Side-chain swaps in a minibinder against Archaeoglobus fulgidus prs1

The target is ribose-phosphate pyrophosphokinase 1 (prs1) from Archaeoglobus fulgidus.

Target sequence: MVILVGGTNGLMALKVAKISGLPLCYSHVDRYPDGEKYFRFASNIDGEDVVIFNSMHPNPDEIIFETLLIAETAYSNGARSVTCVFPYFAYARSLDTVKGEALPIKTVVKVLKAAGVKKIITVDFHLQENVFGVEHVDLTGMEKLAEYCLEEFSDSFTVLAPDEKAAFWAEKFAAKANCDVVALRKIRIDAENVIIDDLRTGVEGDVVIVDDIVSTGGTVCQAARIAKRAGARRVFVACTHAILARDAMMRILESGIEDIVSTDTILSPVSHVSVADVIASALS

Starting binder: SPEDKIEELAQLIEKLVDRIEKLASKGDPRELLKEIYELAEAIWRLFEEALKLGNPDIAEEVIQLAEAILDLLEEIYNLLRQGSPEKLRDKIKRLAELIQTLKDKLEQLS

Nothing here has been assayed: every structure and every effect on binding is a computed prediction.

Variant 1. The swap p.Ile63Phe falls in helix 3 of the starting binder, where Ile63 rests against target Leu14. It seems from the prediction that this swap is favorable to binding. Phe63 keeps the Leu14 contact and extends to target Lys15 and Lys18, while binder Glu60 gains a salt bridge to Lys18. The broader ring probably covers more of this target helix, including the hydrocarbon stems of its lysines. This variant becomes the template, the best design so far, on which further swaps are made.

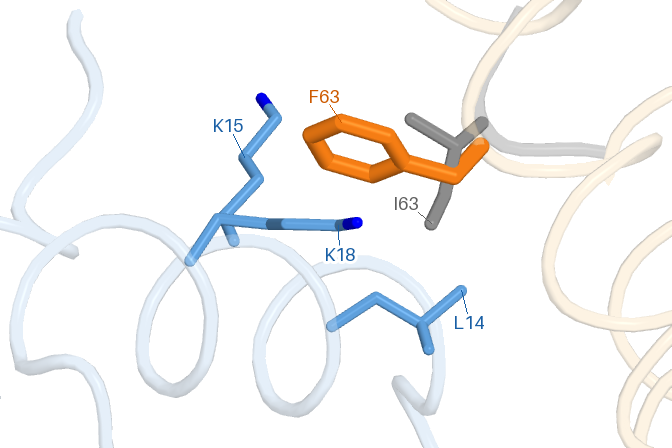
The p.Ile63Phe site, with the old side chain in gray, the new one in orange, and target Leu14, Lys15 and Lys18 in blue. Only one of the repeated predictions is pictured each time, with dashes for its possible hydrogen bonds; the text goes by what most predictions agree on, which may be fewer bonds.

Variant 2. The swaps are p.Glu41Tyr + p.Phe63Ile + p.Leu80Ala. Binder Glu41 (helix 2) and Leu80 (helix 3) have no lasting hold on the target, while Phe63 covers target Leu14, Lys15 and Lys18. As for this combination, the modelled binder ends up binding about as well as before. Tyr41 only grazes target Leu267, Ala80 finds no partner, Ile63 retains just Leu14, and the Glu60 salt bridge disappears. Tyr41, Ala80 or both may offset the loss of the ring at 63. The template is unchanged.

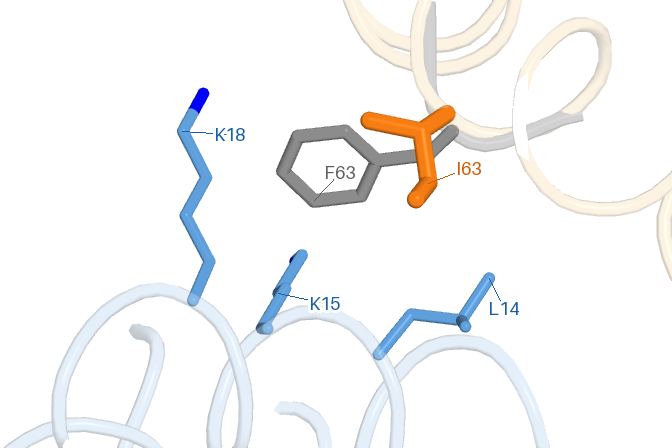
The p.Phe63Ile site with target Leu14, Lys15 and Lys18.

Variant 3. In p.Leu51Phe + p.Phe63Ile + p.Leu80Ala, the new site is binder Leu51 in helix 2, which nestles against target Val5, Gly10 and Leu14. Carrying these swaps, the binder is expected to attach far less firmly. Phe51 and Ile63 each touch only Leu14. Binder Glu48 loses its contact with target Asn9 and its hydrogen bond to the Gly10 backbone, and the Glu60 salt bridge breaks. Since variant 2 tolerates the other two swaps, a plausible cause is that a rigid ring fits poorly where the branched leucine sits. No swap is kept.

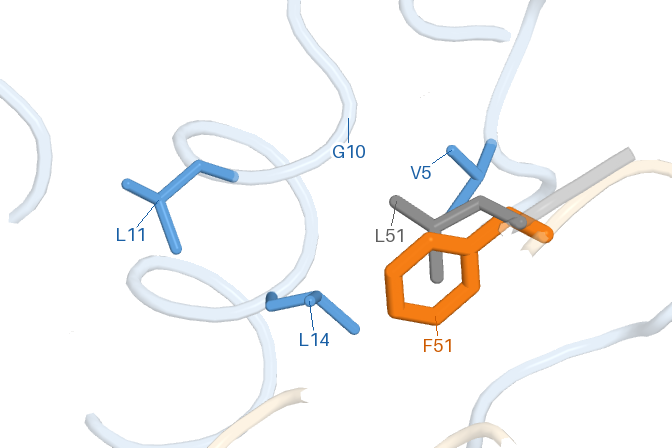
The p.Leu51Phe site with target Val5, Gly10, Leu11 and Leu14.

Variant 4. The set p.Ala40Met + p.Phe63Ile + p.Leu80Ala pairs the same two helix 3 swaps with one at binder Ala40, a helix 2 residue without a consistent target contact in this template. In the model, the set appears strongly unfavorable to binding. Met40 meets target Pro269, and Ile63 again keeps only Leu14, without the Glu60 salt bridge. Binder Tyr77 loses its hydrogen bond to target Asp259, binder Arg81 shifts its packing from Asp259 to target Leu253, and binder Glu74 gains a hydrogen bond to target His272. The long methionine may crowd this part of the interface and displace its neighbors. The template stands.

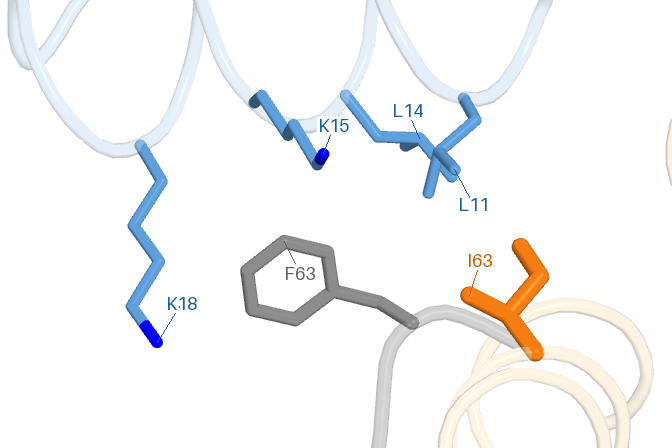
The p.Phe63Ile site with target Leu11, Leu14, Lys15 and Lys18.

Variant 5. Here p.Leu80Ala comes alone, shortening a binder side chain that has no regular target partner. With this swap, the binder ends up binding slightly better in the prediction. Ala80 has no partner either, and binder Glu48 loses its packing against target Asn9 and its hydrogen bond to the Gly10 backbone. The contacts do not explain the small gain. Ala80 joins Phe63 in the template.

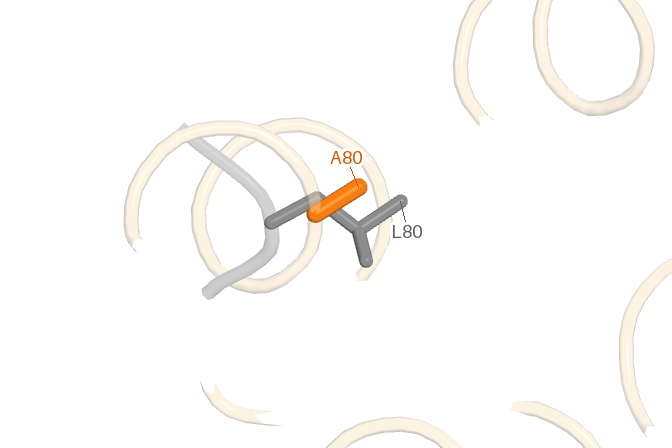
The p.Leu80Ala site, with no target residue near enough to draw.

Variant 6. The pair p.Asn55Asp + p.Phe63Ile alters binder Asn55, a loop residue that does not steadily engage the target, and removes the ring lying across target Leu14, Lys15 and Lys18. Carrying both, the binder is predicted to attach less firmly. Asp55 picks up no contact, Ile63 reaches only Leu14, and binder Tyr37 lets go of target Leu244. Losing Phe63 could account for the decline, so the effect of the added charge is uncertain. Neither swap is retained.

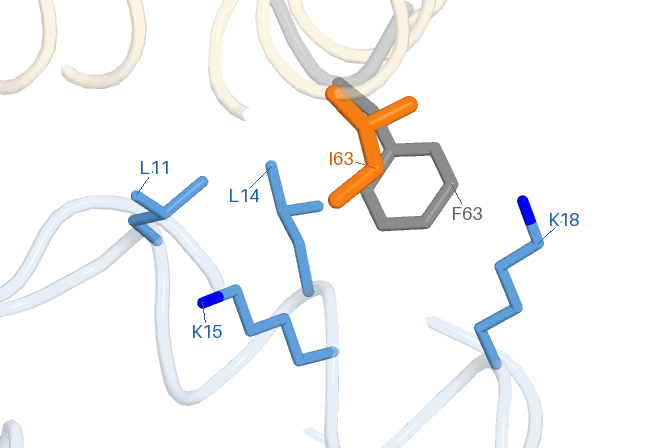
The p.Phe63Ile site beside target Leu11, Leu14, Lys15 and Lys18.

Variant 7. The pair p.Lys34Glu + p.Phe63Ile combines the same ring removal with a charge reversal in helix 2, where binder Lys34 brushes target Met250. It seems that the pair, when placed in the template, is highly unfavorable to predicted binding. The model finds no reliable placement for the binder, so new contacts cannot be read. Repulsion between Glu34 and target Glu254, a helical turn from Met250, is possible but only a guess. The template stays.

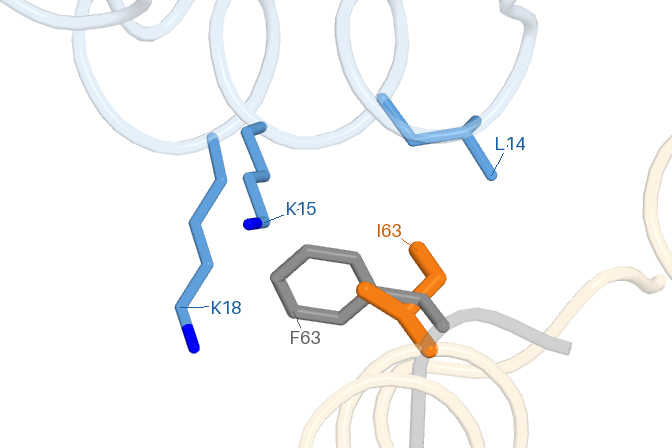
The p.Phe63Ile site beside target Leu14, Lys15 and Lys18.

Variant 8. In p.Trp44Phe + p.Phe63Ile, the new site is binder Trp44 in helix 2, which leans on target Leu267. As for this pair, computed binding ends up about where it was. Phe44 touches target Leu267 and Ser268, while Ile63 is confined to Leu14. The smaller ring may sit well enough against this target loop to make up for losing Phe63, but it is not tested alone. The template keeps Trp44 and Phe63.

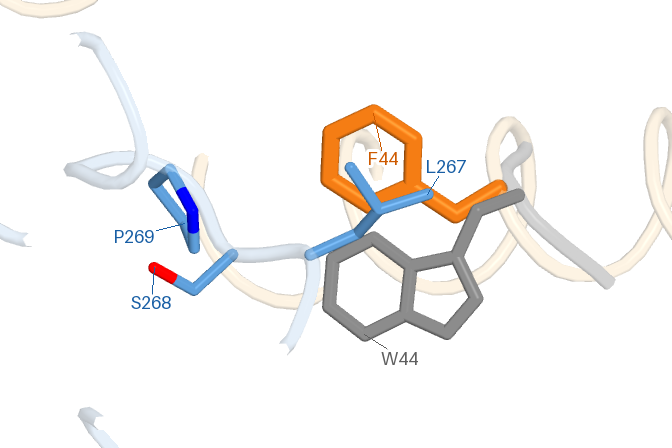
The p.Trp44Phe site with target Leu267, Ser268 and Pro269.

Variant 9. The swaps p.Phe47Leu + p.Phe63Ile remove two binder rings from the same target helix, where Phe47 of helix 2 contacts target Leu11. Carrying them, the binder is expected to hold on much less firmly. Leu47 still reaches Leu11 and Ile63 still reaches Leu14, but binder Ala66 loses Leu11 and binder Leu33 loses target Met250. The drop exceeds that of variant 6, which suggests that the bulk of Phe47 helps seat the binder's helices. Both swaps are dropped.

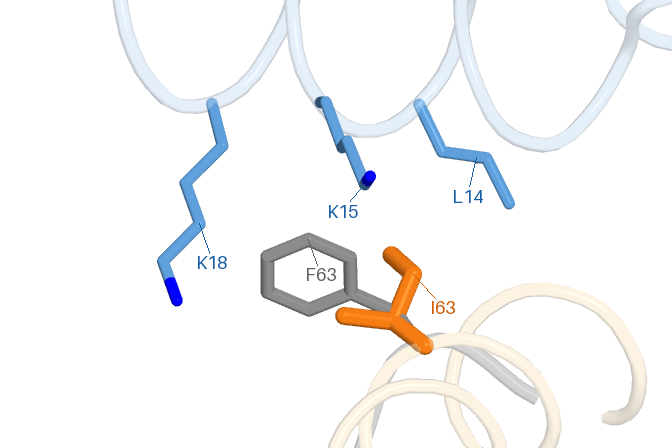
Target Leu14, Lys15 and Lys18 around p.Phe63Ile.

Variant 10. The pair p.Phe63Ile + p.Leu70Trp removes one ring from helix 3 and adds another at binder Leu70, which only skims target Leu11. The calculation suggests that this is unfavorable to binding. Trp70 reaches target Leu267 and Ser268, and binder Glu74 forms a hydrogen bond with target His272. However, Ile63 keeps only Leu14, and binder Leu33 separates from target Met250. The added contacts apparently fail to repay those lost, and the template is unchanged.

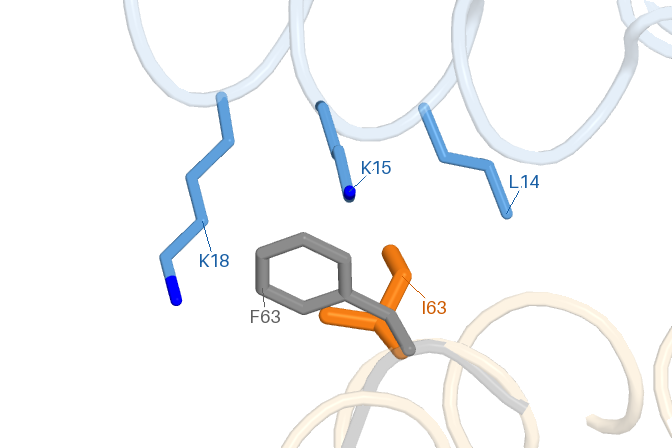
A close view of p.Phe63Ile with target Leu14, Lys15 and Lys18.

Variant 11. The swap p.Tyr37Phe removes a hydroxyl in helix 2, where binder Tyr37 lies against target Leu244 and Pro269. With this swap, the modelled binder ends up binding better. Phe37 keeps Pro269 and trades Leu244 for target Met249. These neighbors are all nonpolar, so the plain ring may avoid the cost of burying a hydroxyl that has no hydrogen bond to the target. Phe37 enters the template.

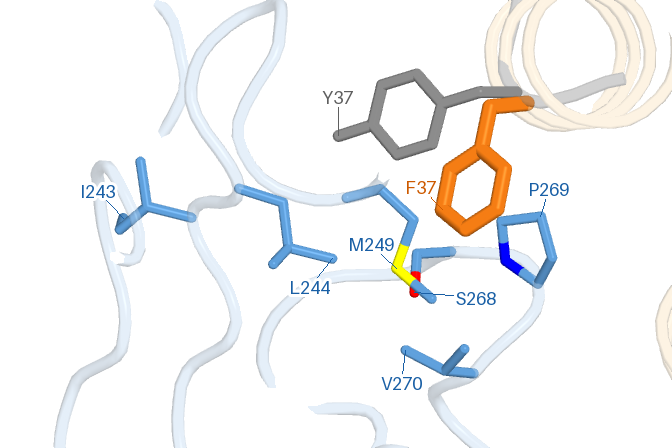
The p.Tyr37Phe site with target Ile243, Leu244, Met249, Ser268, Pro269 and Val270.

Variant 12. The set p.Phe37Tyr + p.Ala59Val + p.Phe63Ile restores the starting residues at 37 and 63 and enlarges binder Ala59 in helix 3, which lightly touches target Leu14 and Tyr26. Carrying all three, the binder is predicted to attach less firmly. Val59 rests on Tyr26, Tyr37 keeps only target Pro269, and Ile63 only Leu14. Binder Arg30 and Trp44 gain packing, binder Leu33 and Ala66 lose it, and binder Lys34 approaches the like-charged target Arg246. The two reversions could explain the decline, leaving the role of Val59 unclear. None is kept.

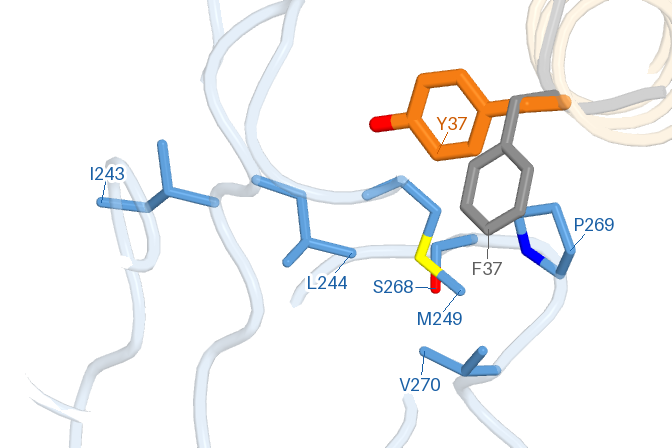
The p.Phe37Tyr site among target residues including Leu244, Met249 and Pro269.

Variant 13. In p.Phe37Tyr + p.Phe63Ile + p.Leu73Met, the same reversions accompany a swap at binder Leu73 in helix 3, which lacks a persistent target contact. It seems that this set, modelled in the template, is unfavorable to binding. Met73 gains no partner, while Tyr37 and Ile63 retain only target Pro269 and Leu14, respectively. The methionine apparently does too little to offset the reduced packing. The template stands.

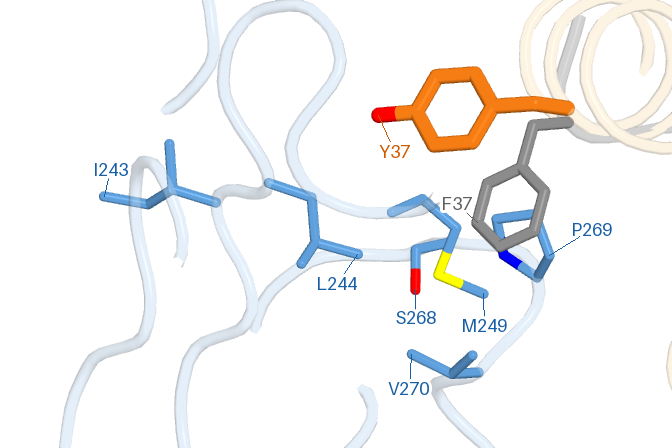
A close view of p.Phe37Tyr with nearby target residues including Met249, Pro269 and Val270.

Variant 14. The set p.Phe37Tyr + p.Trp44Tyr + p.Phe63Ile joins those reversions to a swap of binder Trp44, which rests on target Leu267. As for this set, the binder ends up binding worse in the prediction. Tyr44 contacts target Leu267 and Ser268 and forms a hydrogen bond with the Ser268 backbone. Tyr37 holds both target Met249 and Pro269, while Ile63 holds only Leu14. Among other shifts, binder Leu53 gains a backbone hydrogen bond to target His28, and binder Ala66 and Tyr77 lose target Leu11 and Pro269, respectively. The reversions probably outweigh any benefit of Tyr44, and the set is not adopted.

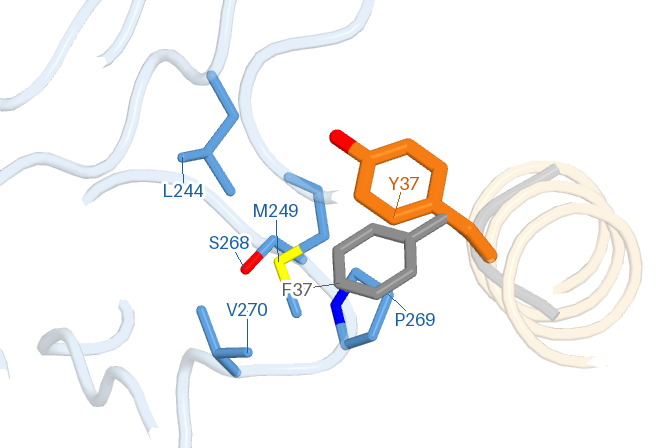
The p.Phe37Tyr site with target Leu244, Met249, Ser268, Pro269 and Val270.

The best design is the starting binder with p.Tyr37Phe + p.Ile63Phe + p.Leu80Ala. It is predicted to bind far better than the start, and its interface is modelled with confidence.

Final binder: SPEDKIEELAQLIEKLVDRIEKLASKGDPRELLKEIFELAEAIWRLFEEALKLGNPDIAEEVFQLAEAILDLLEEIYNLARQGSPEKLRDKIKRLAELIQTLKDKLEQLS

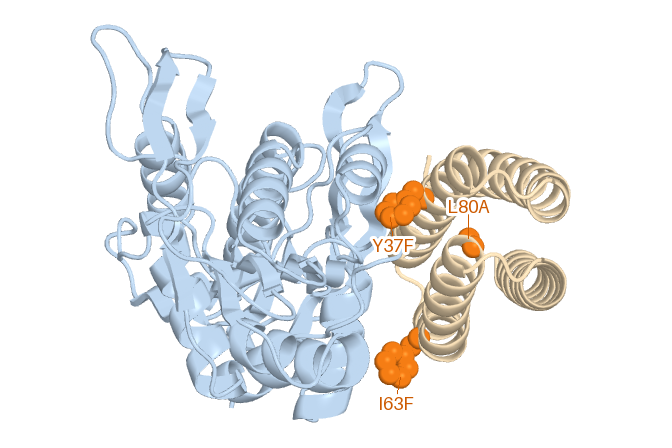
The whole final complex, with the target in pale blue, the binder in pale orange, and the side chains that differ from the start as orange spheres.

Against this target, the predictions favor well-fitted nonpolar side chains on two patches. Around target Leu11, Leu14 and Lys18, they favor phenylalanine at binder position 63 and, on less direct evidence, phenylalanine at 47 and leucine at 51. Around target Met249, Leu267 and Pro269, they favor phenylalanine over tyrosine at binder position 37, probably a small residue at 40, and tryptophan or phenylalanine at 44. Alanine at 80 helps slightly, with no steady target contact.

Polar contacts frame these patches. Binder Arg30, Glu60 and Arg81 form salt bridges with target Glu254, Lys18 and Asp259, respectively, and binder Glu48, Tyr77 and the backbones of Ser1, Lys52 and Gly54 add hydrogen bonds. The predictions argue most against binder Glu34, Met40, Leu47 and Phe51, although each appears only alongside other swaps.